Researcher: The target is the DNA mismatch repair protein MutS from Acidobacteriota, possibly a single domain of it.

Target sequence: MTASEDDDFDPNDPFPDPVEIEITDVFDLHTIPPRQVKAVVEEYLLEARARGFTSVRIIHGKGIGVQRDLVRSILARTSWVLSWTDAPPDAGGLGATIVHLDNTMD

Starting minibinder sequence: SESRRERRIEVIEDLIQELEKYRNELYRRANSEDADEAEIAELIRKIYQLANVIQFFYRRLMREAQ

Predicted structure:
């Protein structure tokens, strides 16, 4: 039951075990270099589906819509994406997209 | 394939460069006389998100290396 990880530190091995990929149902693109956004979004969607999320929020910003359009073009090409909508105003509004995923694996 | 591996390495390298930019900005803001705690916290969140993205690309690269 306890989640104590005190034994992760080993003085004979100062490099702990590899950190598991941490993923949540919210993903912010503002940090991602524009030329890598497509690759990162595609990979995020695969990982989110594998983790069992049925809904994710991708934060792309408002701007002139370049990032939003890129994200939505990826969603339109992704067969297991069921739908998407603008986020509600308190969750990012026009600067974010709520994506609904089909996580039933064949 | 070698090209897919090279592409993932390119992604990782670009993300590391972007993380370094945020780290440098954090350093500048943390040392400024008018440091804003909310702005510093936001920079820290961005650094953690980039680190997480770098890690899951790196894990993908390791899986393909067999």
């Amino acid at each position: 039951m306890t989640a104590s990880e005190d034994d992760d530190f080993d003085p004979n091995d100062p490099f702990p075990d590899p950190v598991e990929i941490e993923i949540t149902d919210v993903f912010d693109l503002h940090t991602i270099p524009p030329r890598q956004v497509k690759a990162v979004v595609e990979e995020y969607l695969l990982e989110a589906r594998a983790r069992g999320f049925t809904s994710v929020r991708i934060i792309h910003g408002k701007g002139i819509g370049v990032q939003r359009d890129l994200v939505r073009s990826i969603l339109a090409r992704t067969s297991w994406v069921l739908s998407w909508t603008d986020a509600p105003p308190d969750a990012g509004g026009l600067g974010a997209t709520i994506v609904h995923l089909d996580n039933t694996m064949d | 394939s070698e090209s897919r591996r090279e592409r993932r390495i390119e992604v990782i390298e670009d993300l590391i460069q972007e993380l370094e930019k945020y780290r440098n900005e954090l350093y500048r803001r943390a040392n400024s006389e008018d440091a804003d705690e909310a702005e510093i916290a936001e920079l820290i969140r961005k650094i953690y998100q980039l680190a997480n993205v770098i890690q899951f690309f790196y894990r993908r690269l390791m899986r393909e290396a067999q």

Modeller: All structures and binding outcomes here are computational predictions, and none has been measured.

Researcher: With the starting binder as the reference, what do the swaps V11I and Q49R do?

Modeller: That design ranks far lower and has no dependable pose, so the reference stays. In the reference, binder Val11 on helix 1 rests against target Gln36, while Gln49 on helix 2 lies on target Phe27 and Asp28, hydrogen bonding to the Asp28 backbone. Either larger side chain may fit poorly, but their effects cannot be separated.

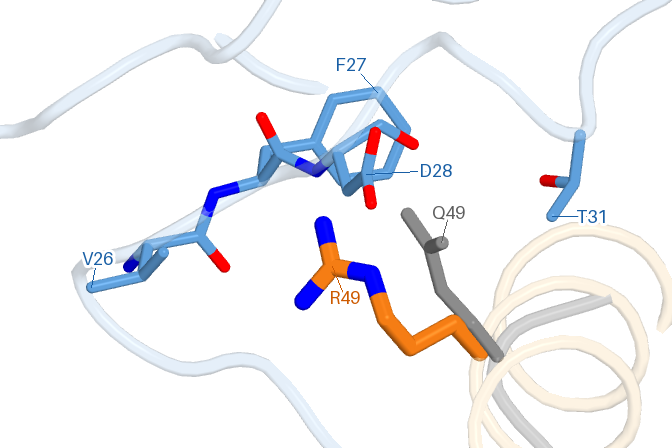
Q49R near target Phe27, Asp28 and Thr31, laid onto the reference pose, with the old side chain gray, the new one orange and target residues blue. Only one of the repeated predictions is pictured each time, with dashes for its possible hydrogen bonds; only those that persist from model to model count as bonds in the text.

Researcher: How about Y22E with R59I?

Modeller: It scores far below the reference, with no clear placement on the target. Binder Tyr22 ordinarily sits against target Thr31, and glutamate replaces that ring with a charge. Binder Arg59 only grazes target Pro18, Val19 and Glu20, so the lost ring is the more obvious suspect, though unproven.

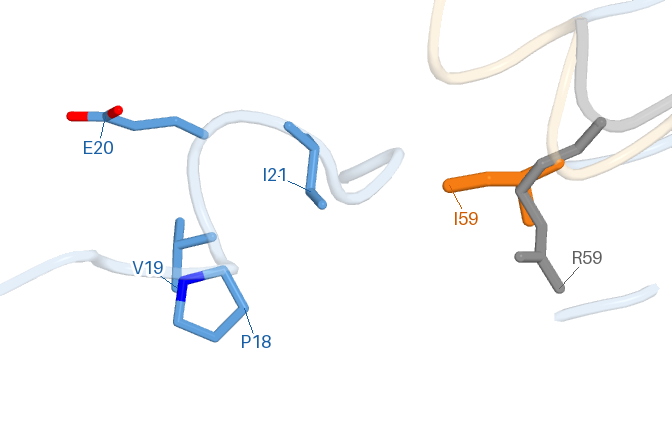
R59I beside target Pro18, Val19, Glu20 and Ile21.

Researcher: What comes of E10S and A30I, both on helix 1?

Modeller: The design ranks about level, and neither swap is kept. Binder position 10 just brushes target Gln36 before and after, and position 30 has no lasting contact either way. Elsewhere, binder Gln55 gains contact with target Ile21, while binder Leu15 loses target Ile32.

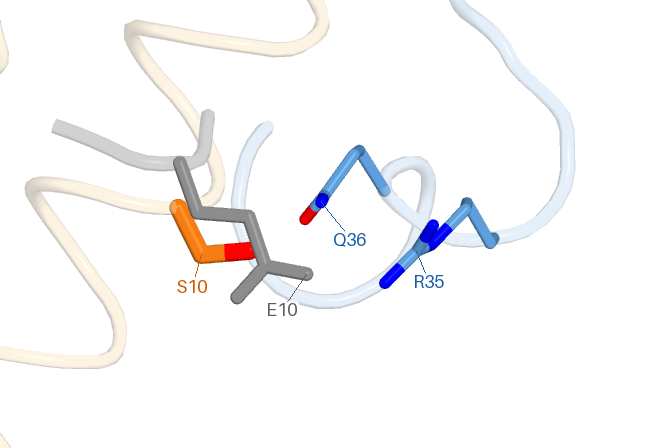
E10S near target Arg35 and Gln36.

Researcher: And L50K with F57W, on helix 2?

Modeller: By the model, it is far less likely to bind, and its pose is uncertain. In the reference, binder Leu50 covers target Thr31, and Phe57 nestles against target Ala39, Val40 and Glu43. Lysine could bury a charge, and tryptophan could be too bulky for that patch. Either might explain the drop.

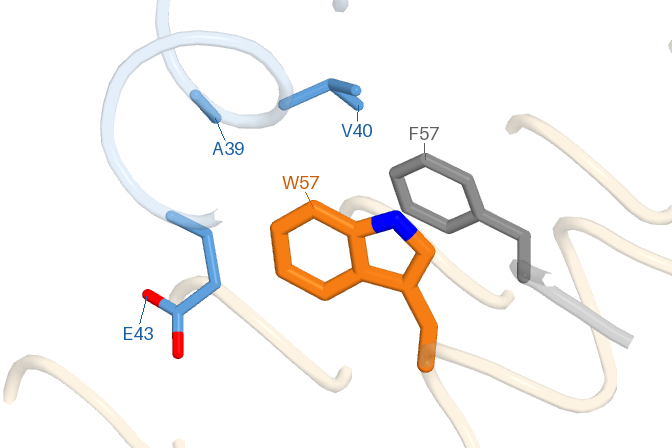
F57W beside target Ala39, Val40 and Glu43.

Researcher: What does E10S do alone?

Modeller: The ranking is essentially unchanged, so the reference holds. Serine skims target Gln36 just as glutamate does, suggesting that this edge position contributes little. Binder Arg8 gains a salt bridge to target Glu43 and binder Phe56 reaches target Tyr44, without a net benefit.

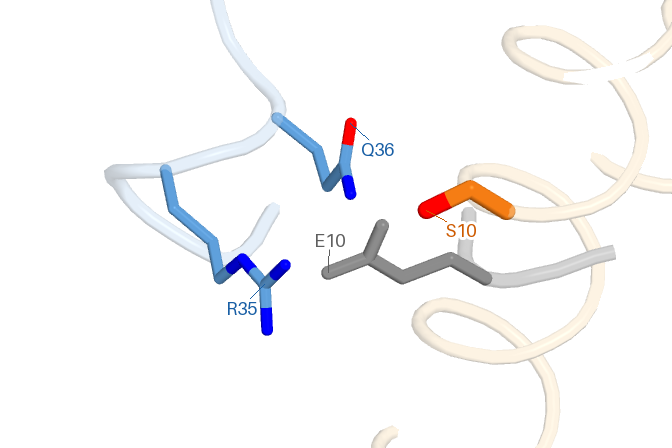
E10S with target Arg35 and Gln36.

Researcher: Where does Q49F leave things?

Modeller: It scores on a par with the reference and is not adopted. The ring meets target Phe27 but gives up glutamine's packing and backbone hydrogen bond at target Asp28. The binder shifts, its Arg8 pairing with target Glu43 and its Val53 leaving target Val40. Gains and losses may cancel.

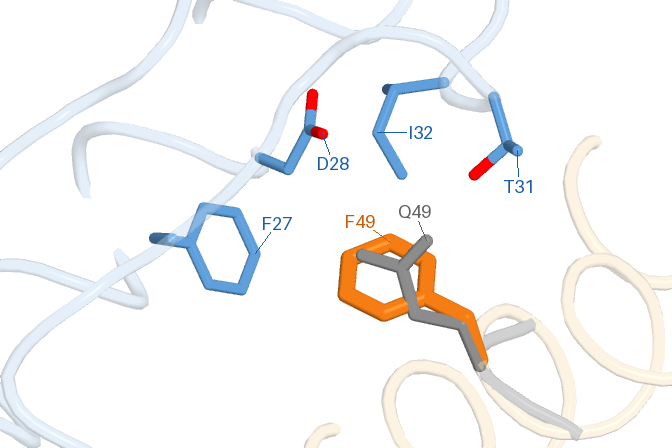
Q49F near target Phe27, Asp28, Thr31 and Ile32, with the old binder laid onto the new pose.

Researcher: What about L50A, F56Y and R63Y together?

Modeller: They rank far lower, and the binder finds no convincing position. Alanine removes most of the side chain that covers target Thr31. In the reference, binder Phe56 leans on target Glu47, which Arg63 only just reaches, so tyrosines there could also crowd the surface. No single swap can be blamed.

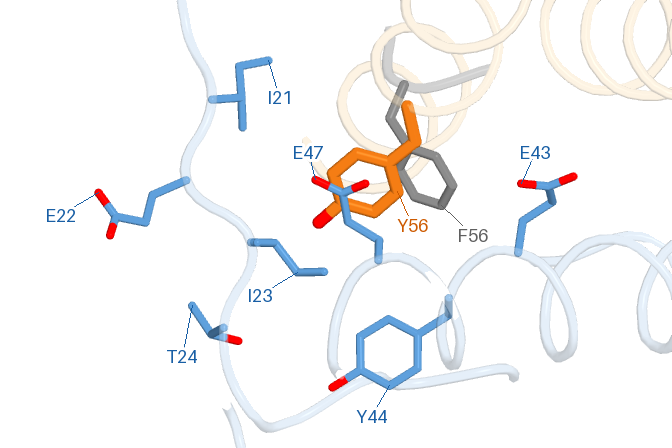
F56Y among target Ile21, Ile23, Glu43, Tyr44 and Glu47.

Researcher: How does Y22M with L50G fare?

Modeller: It scores below the reference, without a reliable pose. Binder Tyr22 and Leu50 both normally contact target Thr31, so these swaps probably thin its cover from both helices at once. Glycine also tends to destabilize a helix.

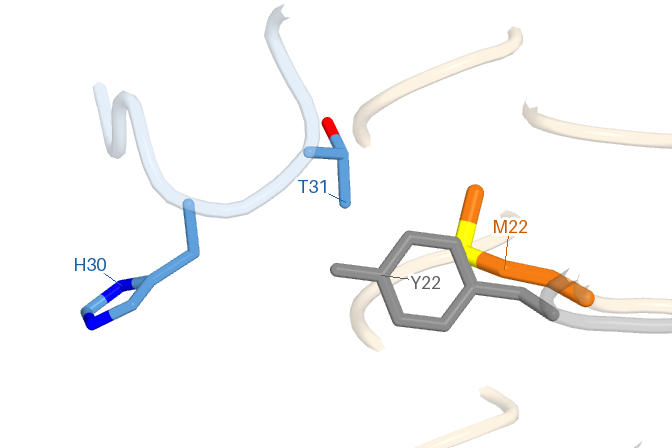
Y22M next to target His30 and Thr31.

Researcher: What happens with Y22I, F56M and R59E?

Modeller: This design ranks higher and becomes the reference. Where binder Phe56 touches target Glu47, Met56 spreads across target Ile23, Glu43, Tyr44 and Glu47. Its flexible, nonpolar chain may follow that surface better than a rigid ring. Binder Ile22 loses target Thr31, and Glu59 has no stable contact. Binder Arg8 gains a salt bridge to target Glu43, and Arg60 adds packing there. Methionine is the likeliest contributor, but it is not isolated.

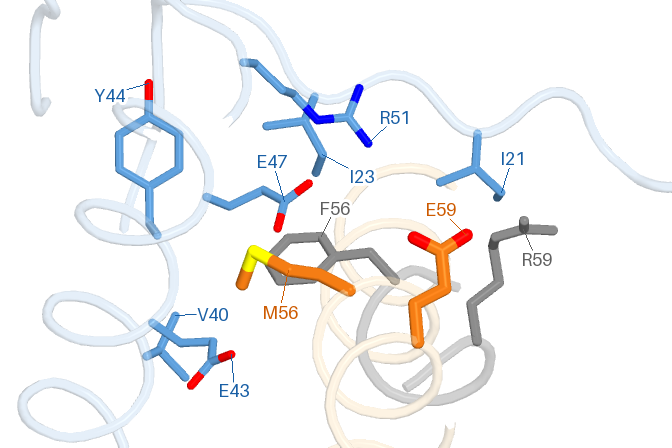
F56M and R59E near target Ile21, Ile23, Glu43, Tyr44, Glu47 and Arg51.

Researcher: From that reference, what do K46I and R60Y give?

Modeller: A design far less likely to bind, by the model, with an unresolved pose. In the reference, binder Lys46 lies against target Thr31, and Arg60 forms salt bridges with target Glu43 and Glu47. Tyrosine cannot supply that positive charge, a plausible cause of the fall, although isoleucine may contribute.

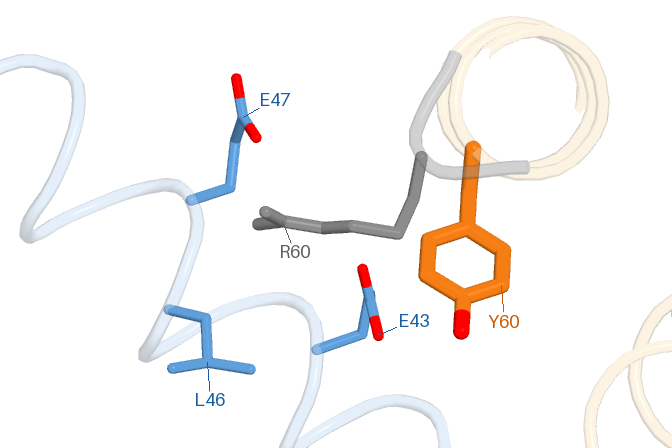
R60Y near target Glu43, Leu46 and Glu47, laid onto the reference pose.

Researcher: And A51D with R60H?

Modeller: This pair also scores far below the reference and yields no trustworthy pose. Histidine is shorter than arginine and mostly uncharged, so it is a poor substitute beside target Glu43 and Glu47. Binder Ala51 lightly touches target Ile21, and aspartate could put a charge near that nonpolar side chain. Both may matter.

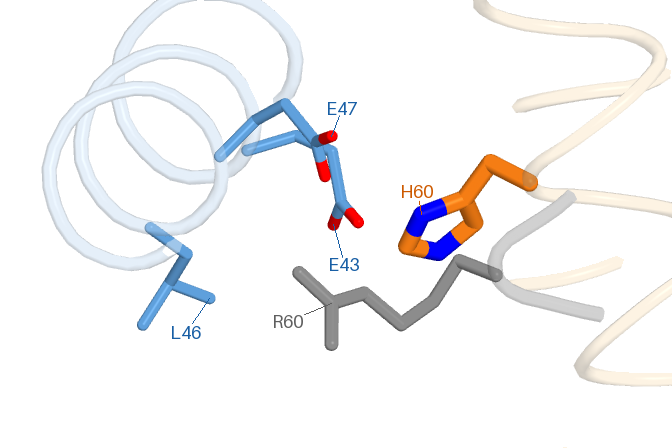
R60H near target Glu43, Leu46 and Glu47, laid onto the reference pose.

Researcher: What is the effect of D14G, on helix 1?

Modeller: It ranks about the same and is not kept. Binder Asp14 makes a salt bridge to target Arg35 and both packs against and hydrogen bonds to target Gln36. Glycine merely grazes target Pro33 and Gln36, and binder Gln49 loses its packing on target Asp28. These losses do not show in the outcome, perhaps because water competes well for polar contacts at the rim.

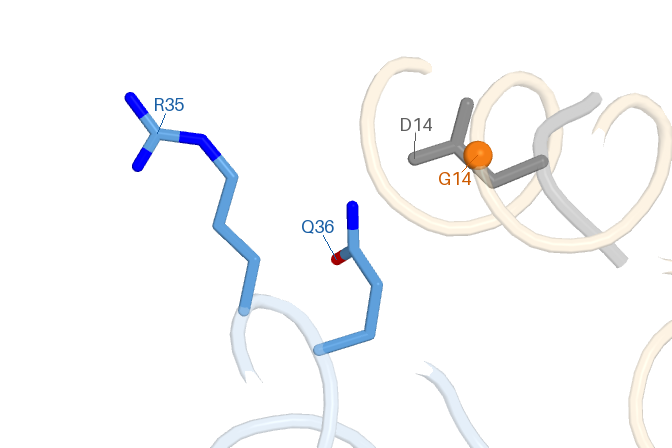
D14G beside target Arg35 and Gln36.

Researcher: How do E10D, F57N and E59H turn out?

Modeller: They rank far lower, leaving the binder's placement unclear. In the reference, binder Glu10 hardly reaches target Gln36 and Glu59 has no regular partner, whereas Phe57 presses against target Val40 and Glu43. Replacing that ring with small, polar asparagine is the most plausible cause, though the combination cannot establish it.

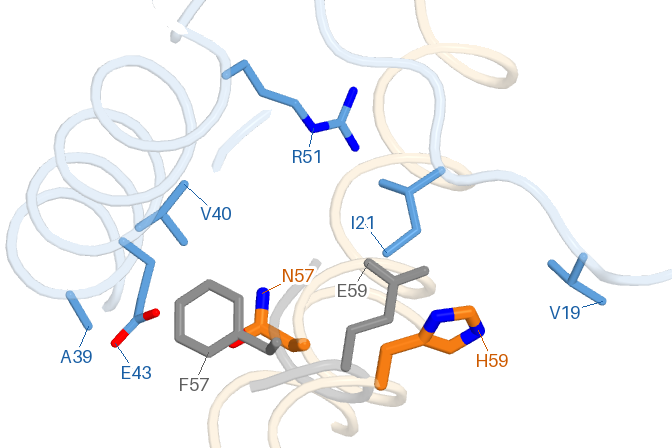
F57N and E59H near target Val19, Ile21, Ala39, Val40, Glu43 and Arg51.

Researcher: What about I22Y, which restores the starting residue?

Modeller: It scores above the reference and takes its place. Binder Ile22 makes no sustained contact, while tyrosine reaches target Thr31 again. This single swap earns the credit, probably because the longer, broader side chain spans the gap from helix 1. It also suggests that the earlier gain came despite Y22I.

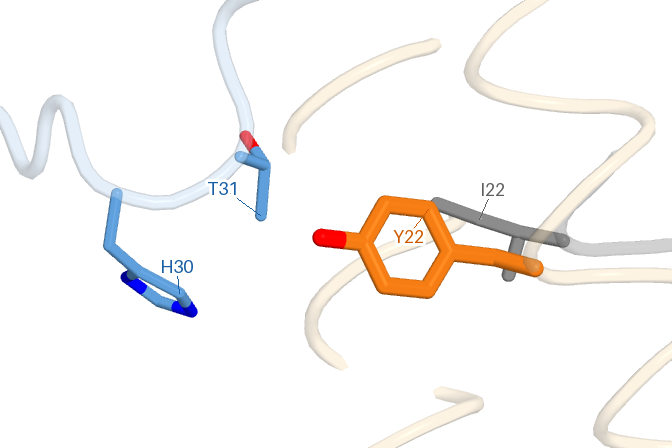
I22Y next to target His30 and Thr31.

Researcher: What follows from R8K, E18M and M56E?

Modeller: The design ranks far lower. Binder Lys8 loses arginine's salt bridge to target Glu43, while Met18 touches target Pro33 as glutamate does. Binder Glu56 gives up methionine's contacts with target Ile21, Ile23 and Tyr44, and brings a negative charge close to target Glu43 and Glu47. The pose moves, and binder Leu15 and Val53 lose target Pro33 and Ile32, respectively. Repulsion and lost packing are likely causes, but the swaps' shares are unknown.

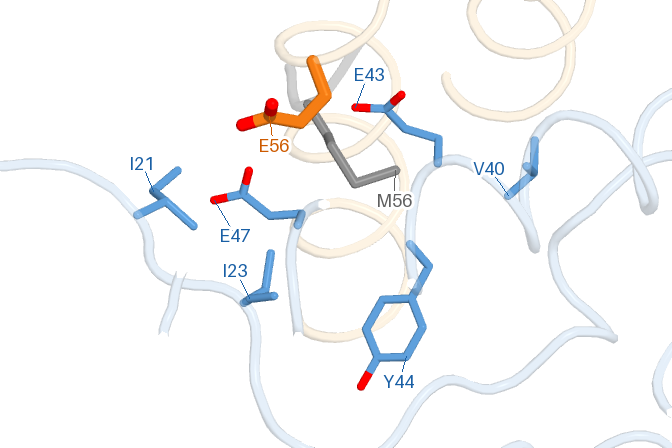
M56E among target Ile21, Ile23, Glu43, Tyr44 and Glu47.

Researcher: And K46D with E59R?

Modeller: By the model, this design is more likely to bind, and it becomes the reference. Binder Asp46 keeps lysine's packing against target His30 and Thr31 and adds a hydrogen bond to His30, a natural partner for a carboxylate. Binder Glu59 only brushes target Val19 and Ile21, whereas the restored Arg59 rests on Ile21, albeit near the like charge of target Arg51. Either swap could supply the gain.

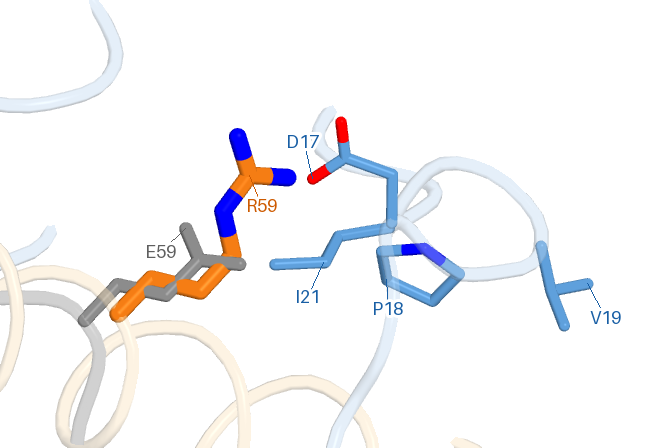
E59R near target Asp17, Pro18, Val19 and Ile21.

Researcher: What do V11A and R60A do?

Modeller: Together they score far below the reference. Binder Ala11 no longer reaches target Gln36. Ala60 still touches target Glu43, but the salt bridges to Glu43 and Glu47 are gone. The binder shifts, and its Asp14 loses target Arg35 and Gln36. New contacts, including a salt bridge from binder Arg63 to target Glu43, apparently do not compensate.

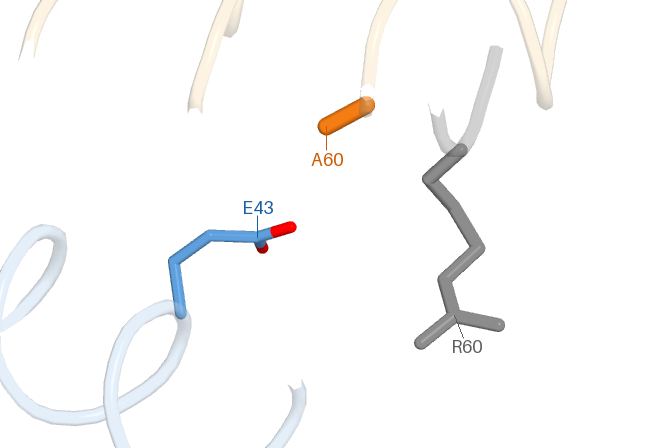
R60A beside target Glu43, with the old binder laid onto the new pose.

Researcher: What if V11A comes with E18A and R23E?

Modeller: That ranks roughly level, so the reference stands. Binder Ala11 has only a glancing contact with target Gln36, Ala18 still meets target Pro33, and position 23 stays clear of the target. Among other small rearrangements, binder Glu10 gains a salt bridge to target Arg35, and Leu15 trades target Pro33 for Val40. Since V11A is tolerated here, R60A looks the likelier cause of the preceding drop.

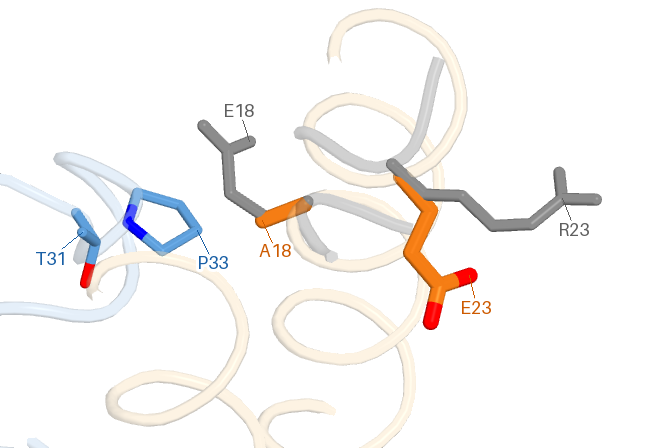
E18A and R23E with target Thr31 and Pro33.

Researcher: How does E37Q with Q49F compare?

Modeller: It ranks higher, and both swaps are kept. Binder position 37 has no consistent target contact with either residue. Binder Gln49 hydrogen bonds to target Thr31 and the Asp28 backbone, while Phe49 instead lies against target Phe27 and Asp28. Binder Arg59 loses its packing on target Ile21. Ring against ring is a plausible benefit, but Q49F alone makes no real difference in the starting binder, so the gain may depend on the intervening swaps or on E37Q.

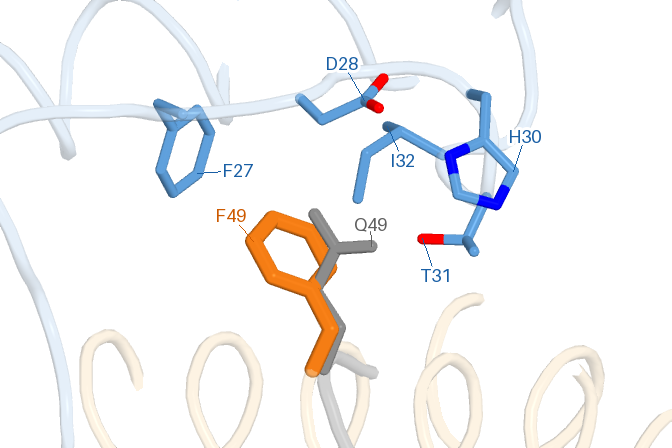
Q49F near target Phe27, Asp28, His30, Thr31 and Ile32.

Researcher: Which design is best overall?

Modeller: That last one, which carries E37Q, K46D, Q49F and F56M relative to the start. It ranks far higher than the starting binder, and its predicted interface is confident.

Final sequence: SESRRERRIEVIEDLIQELEKYRNELYRRANSEDADQAEIAELIRDIYFLANVIQMFYRRLMREAQ

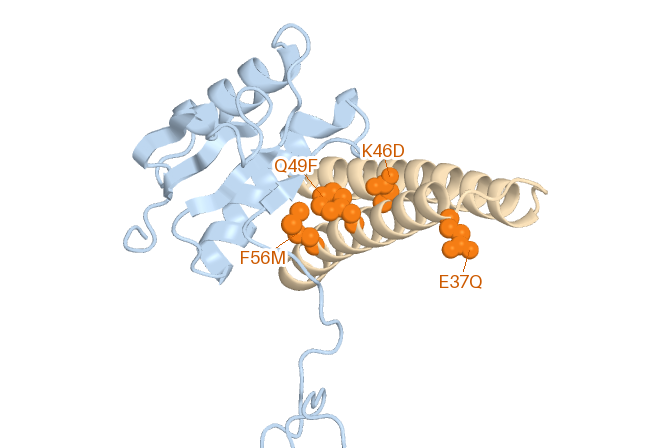
The final complex, with the target pale blue, the binder pale orange and side chains that differ from the start shown as orange spheres.

Researcher: So what does this target want from a binder?

Modeller: The predictions favor a mostly nonpolar face on helix 2, with suitable charges at its ends. Binder Phe49 and Val53 meet target Phe27, and Val53 and Phe57 cover target Val40. A flexible, nonpolar Met56 lies across target Ile23, Glu43, Tyr44 and Glu47. At one end, binder Arg60 supplies a long, positive side chain for target Glu43, joined by Arg8 from helix 1. At the other, binder Asp46 hydrogen bonds to target His30, while Leu50 and Tyr22 enclose target Thr31.

The clearest single preference is tyrosine over isoleucine at binder position 22, since the other gains come from combined swaps. Binder positions 10 and 14 tolerate small residues, as 11 and 18 appear to, so contact along that edge seems less important. With the same caution about combined swaps, the predictions argue against a negative charge at binder position 56, a tiny or charged residue at 50, a bulkier or small polar residue at 57, and giving up the arginine at 60.